Designing a Minibinder Against a Bacterial Hpt Domain

The target is an Hpt domain-containing protein from Micrococcaceae.

Target sequence: MPEWGPARLEPAKIRRLAEDIENPTAALNFLGDFLSMLPGRITRILDTLAERDAKRAMDATLSLKITSAMTGAVEAESYCRRIESLIRCGAFEEATETAQVLHGIVTTLMVAGPSLLLDARSDLQGFEAQPSRQEPAV

Starting binder sequence: MDLKEEIKYFIRKFRKLFDYDGADEIIDELYEKAKSPEDLLEGFKKLLKKFGKINEKNRVIAAALSNYLDDLVEEEFLR

Predicted starting complex, target first:
């Protein structure tokens, strides 16, 4: 088994999102939604690969890839890229093996979810103190 | 997958995600008229801006997707 570091999200993604929309709470809710959808997304990838349905497997894989990239789940995104390439080559056995590794990566994110959300909230606390976004005290 | 194909895939996901009236026709026109991936990206970002003005949830989604597309283009440029 490869040695993995602790479950991590690249914090710049959610920080940038929070800044762009000027709403750190909405950015944290987006991250929470991503984490809550992980079980269904990995299950759909595994099921569609087992069916050897290239079109549905590609759709399932790209859905997880895109949302992983948006939230900073860079390792999950990387494995989705590998699965995407394997589906295009018709290598479903290799894609399934790669998806089983991805399943472990996703499980680590799910287990660490509450801790990841607390870390993201802590990162954004400095952003919330910015004067340019303060509402009137009254 | 090349940049134009990835953008095309995002456009298809956009149709399902935003449920924006007239989006299919706009997206098809953008794809037909784009001379480059950058043209397609620019047109799609204008659509995301309109989508994002509808409500806060849409604004979050549009911003996240716009950031992803910017990063995708940057990666292709660095190749």
């Amino acid at each position: 088994m490869p040695e993995w570091g602790p479950a991590r999200l690249e914090p710049a993604k959610i920080r940038r999102l929070a800044e762009d929309i000027e709403n750190p709470t909405a950015a944290l809710n987006f991250l929470g939604d991503f984490l809550s959808m992980l079980p269904g997304r990995i299950t759909r990838i595994l099921d569609t690969l087992a069916e050897r349905d290239a079109k549905r497997a590609m759709d399932a894989t790209l859905s997880l890839k895109i949302t992983s990239a948006m939230t900073g789940a860079v390792e999950a995104e990387s494995y989705c890229r590998r699965i995407e390439s394997l589906i295009r080559c018709g290598a479903f056995e290799e894609a399934t093996e790669t998806a089983q590794v991805l399943h472990g990566i996703v499980t680590t994110l799910m287990v660490a979810g509450p801790s990841l959300l607390l870390d993201a909230r802590s990162d954004l606390q400095g952003f919330e103190a910015q004067p340019s976004r303060q509402e009137p005290a009254v | 997958m090349d940049l134009k194909e990835e953008i095309k895939y995002f456009i298809r996901k956009f149709r399902k995600l935003f449920d924006y009236d007239g989006a299919d026709e706009i997206i098809d026109e953008l794809y037909e008229k784009a001379k480059s991936p950058e043209d397609l990206l620019e047109g799609f970002k204008k659509l995301l801006k309109k989508f994002g003005k509808i409500n806060e949830k849409n604004r979050v989604i549009a911003a996240a997707l716009s950031n992803y597309l910017d990063d995708l283009v940057e990666e292709e440029f660095l190749r």

All structures and effects on binding described here are computed estimates that have not been tested by experiment.

Trial 1 applies F10L+K16D+I27V to the starting design, and predicted affinity rises. In the binder's first helix, Leu10 lies against target Ile66 just as Phe10 did, so a smaller aliphatic side chain can serve this hydrophobic spot. Binder positions 16 and 27 make no lasting contact with the target before or after. The contacts do not show which mutation helps, and all three are carried forward in what becomes the current lead.

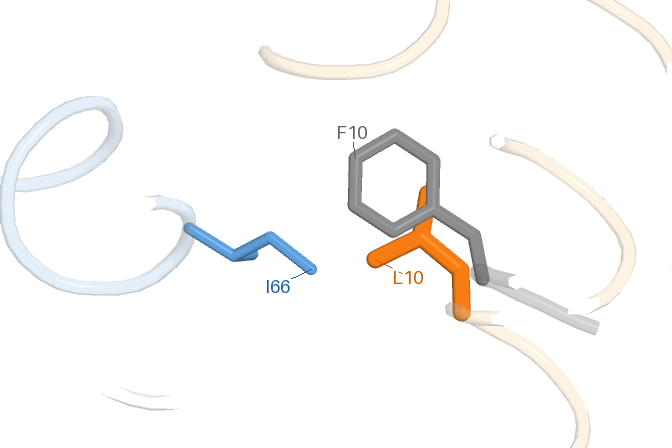
F10L beside target Ile66, with the old side chain in gray, the new one in orange and target residues in blue. The close-ups each come from a single predicted structure, whose polar contacts are dashed; the discussion ignores those that don't recur across predictions.

Trial 2 tests F18E+R59A+N67L, and predicted binding is essentially unchanged. In the fourth helix, binder Arg59 hydrogen-bonded to the backbone of target Ile21, which alanine only grazes. Binder Asn67 hydrogen-bonded to target Arg16 and Asp20, whereas leucine makes nonpolar contact with target Arg16 and Leu17. Position 18 stays off the interface. Elsewhere, binder Arg12 gains a salt bridge to target Asp59, and binder Val60 loses touch with target Leu17. Gains and losses may cancel, and the current lead stands.

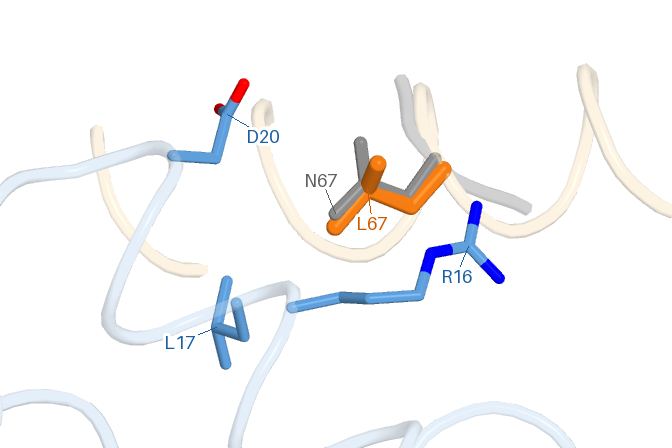
N67L with target Arg16, Leu17 and Asp20.

Trial 3, R59W+A64W+N67E, brings a large predicted loss. The variant cannot be placed reliably on the target, so any explanation must come from the old contacts. Binder Ala64 sits against target Leu17 and Phe30, where tryptophan probably has too little room. Glu67 would put a negative charge near target Asp20, and Trp59 may not reproduce the hydrogen bond to the backbone of target Ile21.

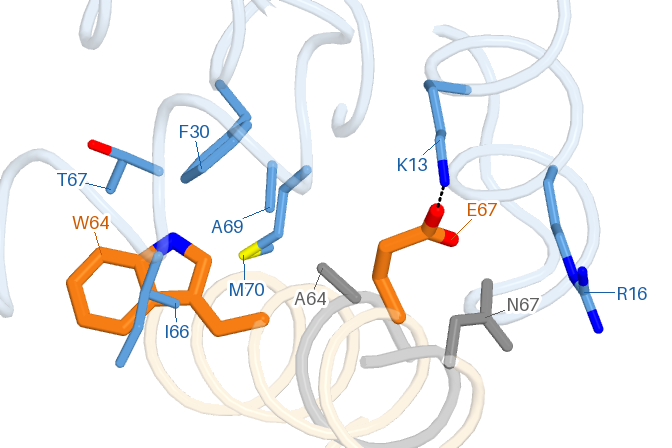
A64W and N67E among target Lys13, Arg16, Phe30, Ile66, Thr67, Ala69 and Met70.

In trial 4, L65I+Y68I is predicted to diminish binding sharply. Binder Leu65 rests on target Met70, but isoleucine only brushes it. Binder Tyr68 spans target Ile66, Ala69 and Met70, and its smaller replacement no longer reaches Ala69. Binder Ala64 also slips away from target Leu17. Both replacements are hydrophobic, which suggests that this surface requires the right shape and reach as well as nonpolar character.

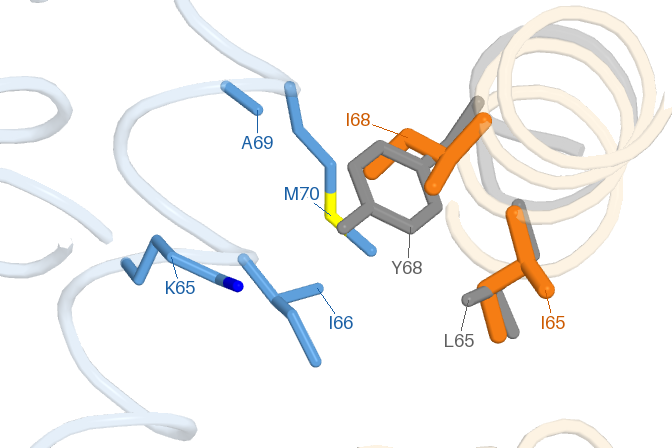
Y68I and L65I with target Lys65, Ile66, Ala69 and Met70.

With A64M+D71L in trial 5, predicted affinity falls steeply, and modeling yields no dependable complex. Methionine may crowd the space that binder Ala64 occupies beside target Leu17 and Phe30. Leucine, being uncharged, cannot make the salt bridges that join binder Asp71 to target Lys13 and Arg16. Either change could be responsible.

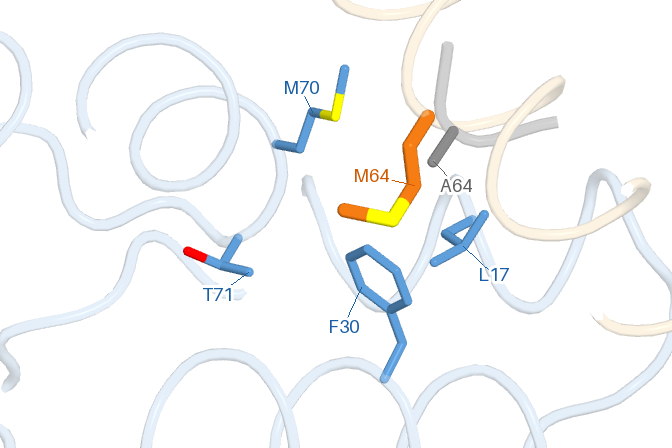
A64M with target Leu17, Phe30, Met70 and Thr71.

Trial 6 combines Y9F+R59K+V60Q and is expected to hurt badly. No trustworthy binding arrangement emerges. In the current lead, binder Val60 nestles among target Leu17, Ile21 and Phe30, a nonpolar patch poorly suited to glutamine's amide. The other mutations are more conservative: Phe9 retains the ring that lay against target Leu62, and Lys59 could in principle still donate a hydrogen bond to the backbone of target Ile21. V60Q is thus the likeliest cause, although it is not tested alone.

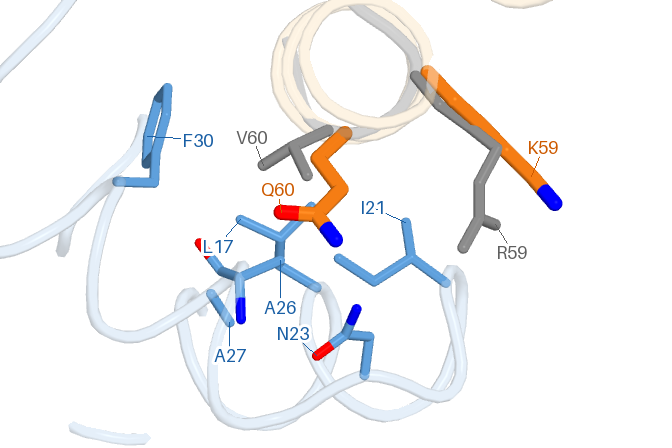
V60Q and R59K, laid onto the earlier design's pose, with target Leu17, Ile21, Asn23, Ala26, Ala27 and Phe30.

Trial 7 introduces M1E+K13L, and the variant is predicted to bind more weakly. Binder Met1, at the chain's tip, touches target Leu62 and Arg88, while glutamate holds on to neither. Binder Leu13 exchanges lysine's salt bridge to target Asp59 for contact with target Ser63, Ile66 and Thr67. Binder Tyr9 also reaches target Met58, binder Ile61 meets target Phe30, and binder Arg12 pairs with target Asp59. These additions apparently fail to repay what is lost.

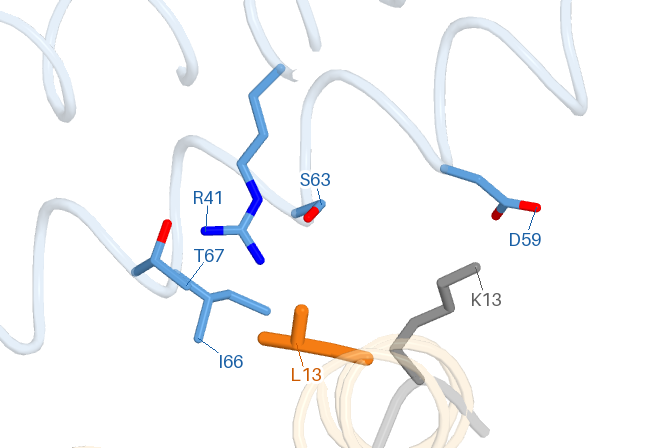
K13L with target Arg41, Asp59, Ser63, Ile66 and Thr67.

For F18A+V60E+L65R in trial 8, the result is a severe predicted loss. The binder's position on the target becomes uncertain. Charged side chains replace binder Val60, which faced target Leu17, Ile21 and Phe30, and binder Leu65, which faced target Met70. Burying a charge against nonpolar groups is costly because it must shed water without finding a partner. Binder Phe18 had no regular contact with the target, though shrinking it could affect the binder's own fold.

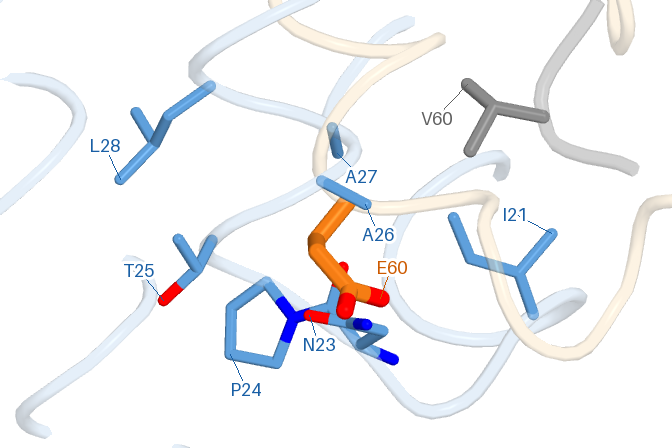
V60E, laid onto the earlier design's pose, with target Ile21 and the stretch from Asn23 to Leu28.

Trial 9 makes A64S+D70H, and predicted affinity falls. Binder Ser64 touches target Leu17 and Phe30 as alanine did, and His70 is as marginal a neighbor of target Arg16 as Asp70 was. The contacts therefore offer no clear explanation. Possibly the serine hydroxyl is unwelcome in nonpolar surroundings, or removing a negative charge weakens the attraction to target Arg16.

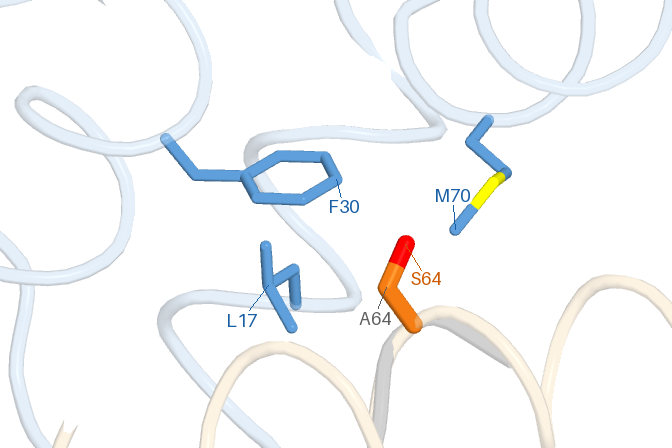
A64S with target Leu17, Phe30 and Met70.

The pair A64G+L65K, in trial 10, is predicted to diminish binding greatly. No convincing complex is obtained. Glycine removes the methyl group that binder Ala64 presents to target Leu17 and Phe30, and it tends to destabilize helices. Next door, lysine puts a charge where binder Leu65 met target Met70. Together they probably undermine the hydrophobic face of the fourth helix.

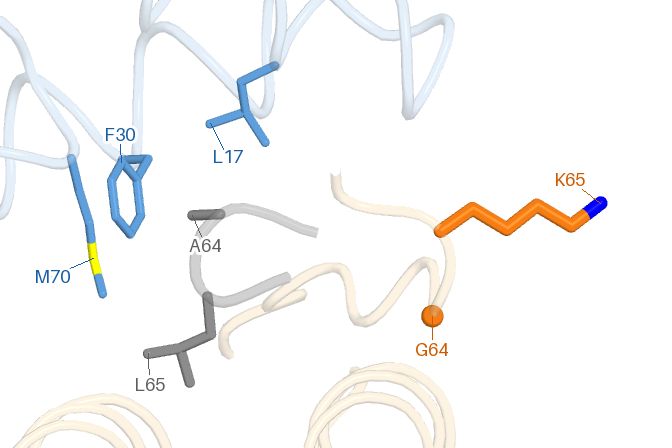
A64G and L65K, laid onto the earlier design's pose, with target Leu17, Phe30 and Met70.

Trial 11 tries L10F+E56R+N67D, and predicted affinity drops a long way. The variant has no reliably modeled position. Phe10 touched target Ile66 in the starting design, so it seems an unlikely sole cause. E56R reverses the charge of a binder residue that hydrogen-bonded to target Asn23. N67D replaces an amide that bonded to target Arg16 and Asp20 with a carboxylate that could repel Asp20. Such repulsion would fit both the predicted loss with Glu67 and the tolerance of uncharged Leu67.

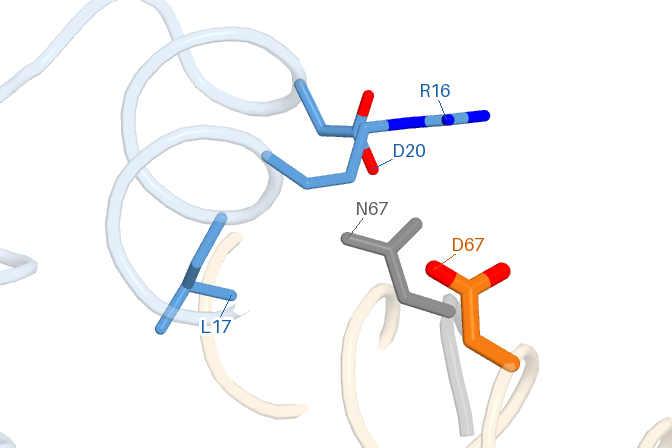
N67D with target Arg16, Leu17 and Asp20.

In trial 12, M1D+L10F+L17F is expected to hurt binding. Binder Asp1 gives up methionine's contacts with target Leu62 and Arg88, while Phe10 stays against target Ile66. Binder Phe17 reaches target Thr67 and Met70, which leucine did not. A new hydrophobic contact thus does not ensure a better design, though the loss at position 1 or the reversal at position 10 may mask a benefit.

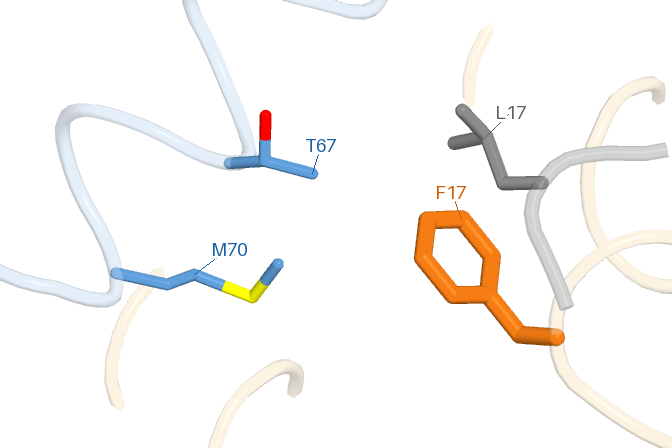
L17F with target Thr67 and Met70, the old binder being laid onto the new pose.

Trial 13, M1E+E6Y+K13L, gives a large predicted loss. Binder Glu1 again lets go of target Leu62 and Arg88, and Leu13 touches target Ile66 instead of pairing with target Asp59. Binder Glu6 formed a salt bridge with target Lys65, whereas tyrosine finds no stable partner. Because this variant differs from that of trial 7 only by E6Y and fares worse, the salt bridge appears valuable, even though it holds Glu6 near the like charge of target Glu84.

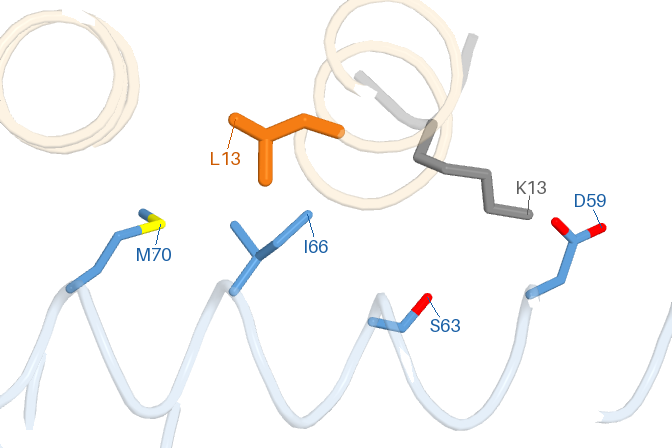
K13L with target Asp59, Ser63, Ile66 and Met70.

Trial 14 introduces L17Q+E38K, which is predicted to boost binding. Neither binder position 17, in the first helix, nor position 38, in the third, engages the target consistently before or after. Direct contacts do not account for the gain, which might arise from the binder's own conformation or charge distribution. Both mutations join the current lead.

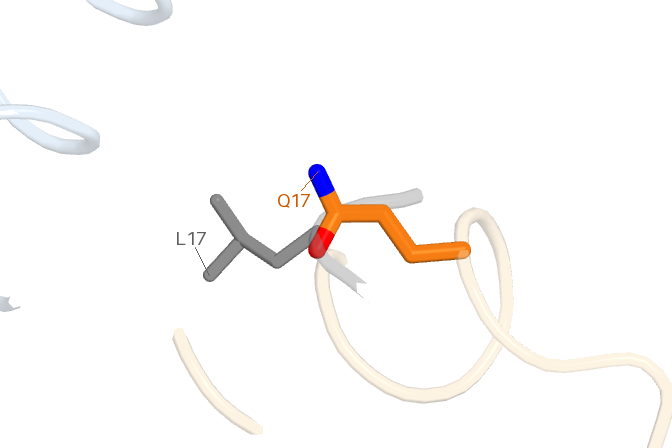
L17Q, with the old binder laid onto the new pose and no target residue near enough to be drawn.

With M1F+K13R+D70G in trial 15, the binder is predicted to bind more weakly. Phe1 does not keep methionine's contact with target Leu62. Binder Arg13 preserves the salt bridge to target Asp59 and adds a hydrogen bond to target Ser63, but lies near positive target Arg41, as lysine did near target Arg44. Gly70 removes the salt bridge that binder Asp70 makes to target Arg16 in the current lead, and binder Tyr9 loses target Ile66. The losses seem to outweigh anything arginine adds.

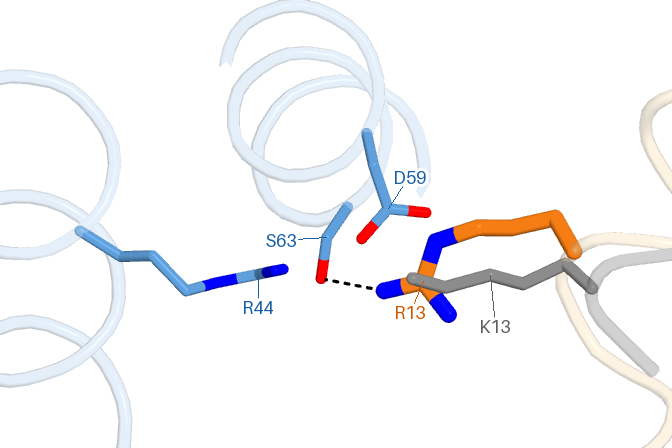
K13R with target Arg44, Asp59 and Ser63.

Trial 16 tests Y9H+A64G+L65I, and predicted affinity falls. Binder Tyr9 hydrogen-bonded to target Asp59 and lay across target Leu62 and Ile66; histidine keeps Leu62 and meets target Met58 but forfeits the rest. Binder Gly64 only skims target Leu17 and Met70, losing Phe30, and binder Ile65 again hardly reaches Met70. Binder Lys13 gains contact with target Leu62 and Ser63, but binder Met1 and Tyr68 lose target Leu62 and Met70, respectively. The fit appears to loosen along both helices.

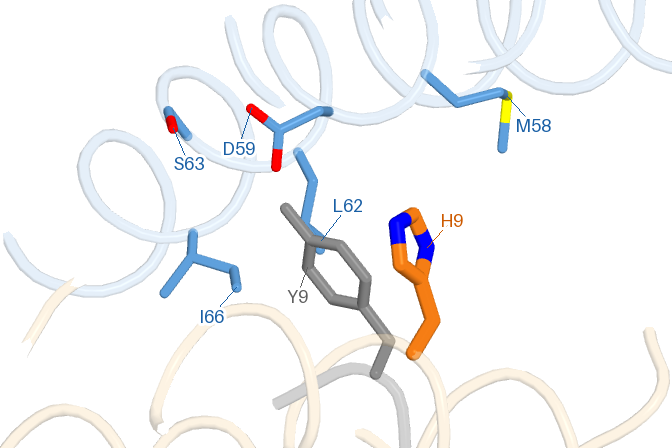
Y9H with target Met58, Asp59, Leu62, Ser63 and Ile66.

Trial 17 makes D21E+R59K+S66I, for a predicted gain. Binder Lys59 lies against target Ile21 and hydrogen-bonds to its backbone, just as arginine did, which suggests that R59K was not the main problem in trial 6. Binder positions 21, in a loop, and 66, in the fourth helix, stay clear of the target. The contacts leave the gain unexplained, and all three mutations are kept.

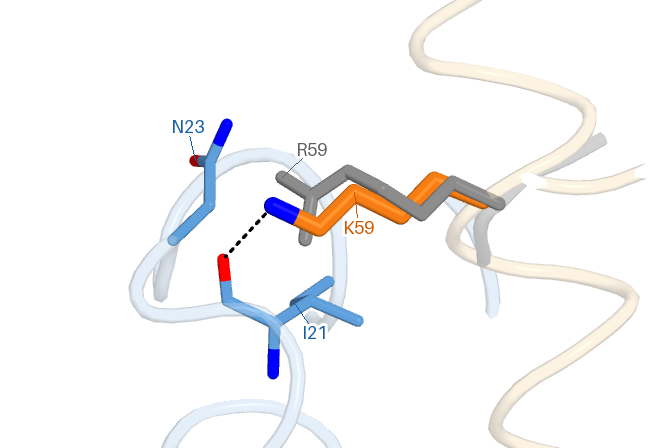
R59K with target Ile21 and Asn23.

This variant is the best design overall. It carries F10L+K16D+L17Q+D21E+I27V+E38K+R59K+S66I, has a confidently modeled interface, and is predicted to bind far more tightly than the starting design.

Final binder sequence: MDLKEEIKYLIRKFRDQFDYEGADEIVDELYEKAKSPKDLLEGFKKLLKKFGKINEKNKVIAAALINYLDDLVEEEFLR

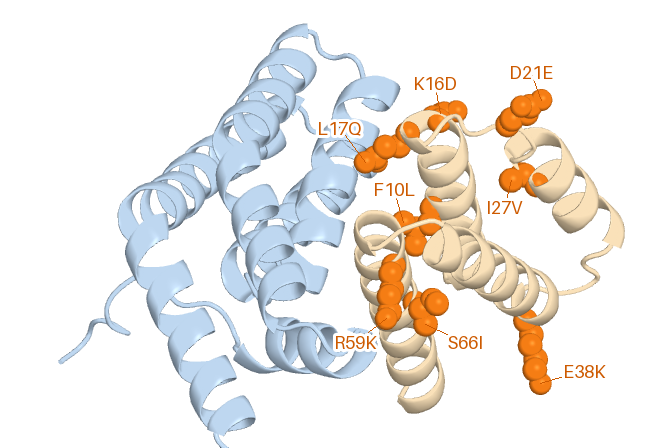
The final complex, with the target in pale blue, the binder in pale orange and side chains that differ from the start as orange spheres.

For this target, the predictions favor a closely fitted hydrophobic face on the binder's fourth helix. It consists of Val60 against target Leu17, Ile21 and Phe30, a small Ala64 against target Phe30, Leu65 against target Met70, and aromatic Tyr68 across target Ile66, Ala69 and Met70. From the amino-terminal end, binder Met1, Tyr9 and Leu10 cover target Leu62 and Ile66.

Around these, the predictions favor complementary polar groups: an acid at binder position 6 for target Lys65, a base at 13 for target Asp59, and an acid at 71 for target Lys13 and Arg16. Binder Tyr9 and Asn67 hydrogen-bond to target Asp59 and Asp20, and binder Lys59 to the backbone of target Ile21, although variation at 59 and 67 can be tolerated.

The changes to avoid, as inferred from mutations made in combination, are polar or charged residues at binder positions 60 and 65, isoleucine at 65 and 68, departures from alanine at 64, acids at 67, replacement of Met1 or Asp70, and removal of the salt bridges. Every predicted gain comes from keeping the chemistry of the interface intact while changing residues outside it, with at most a conservative exchange within it.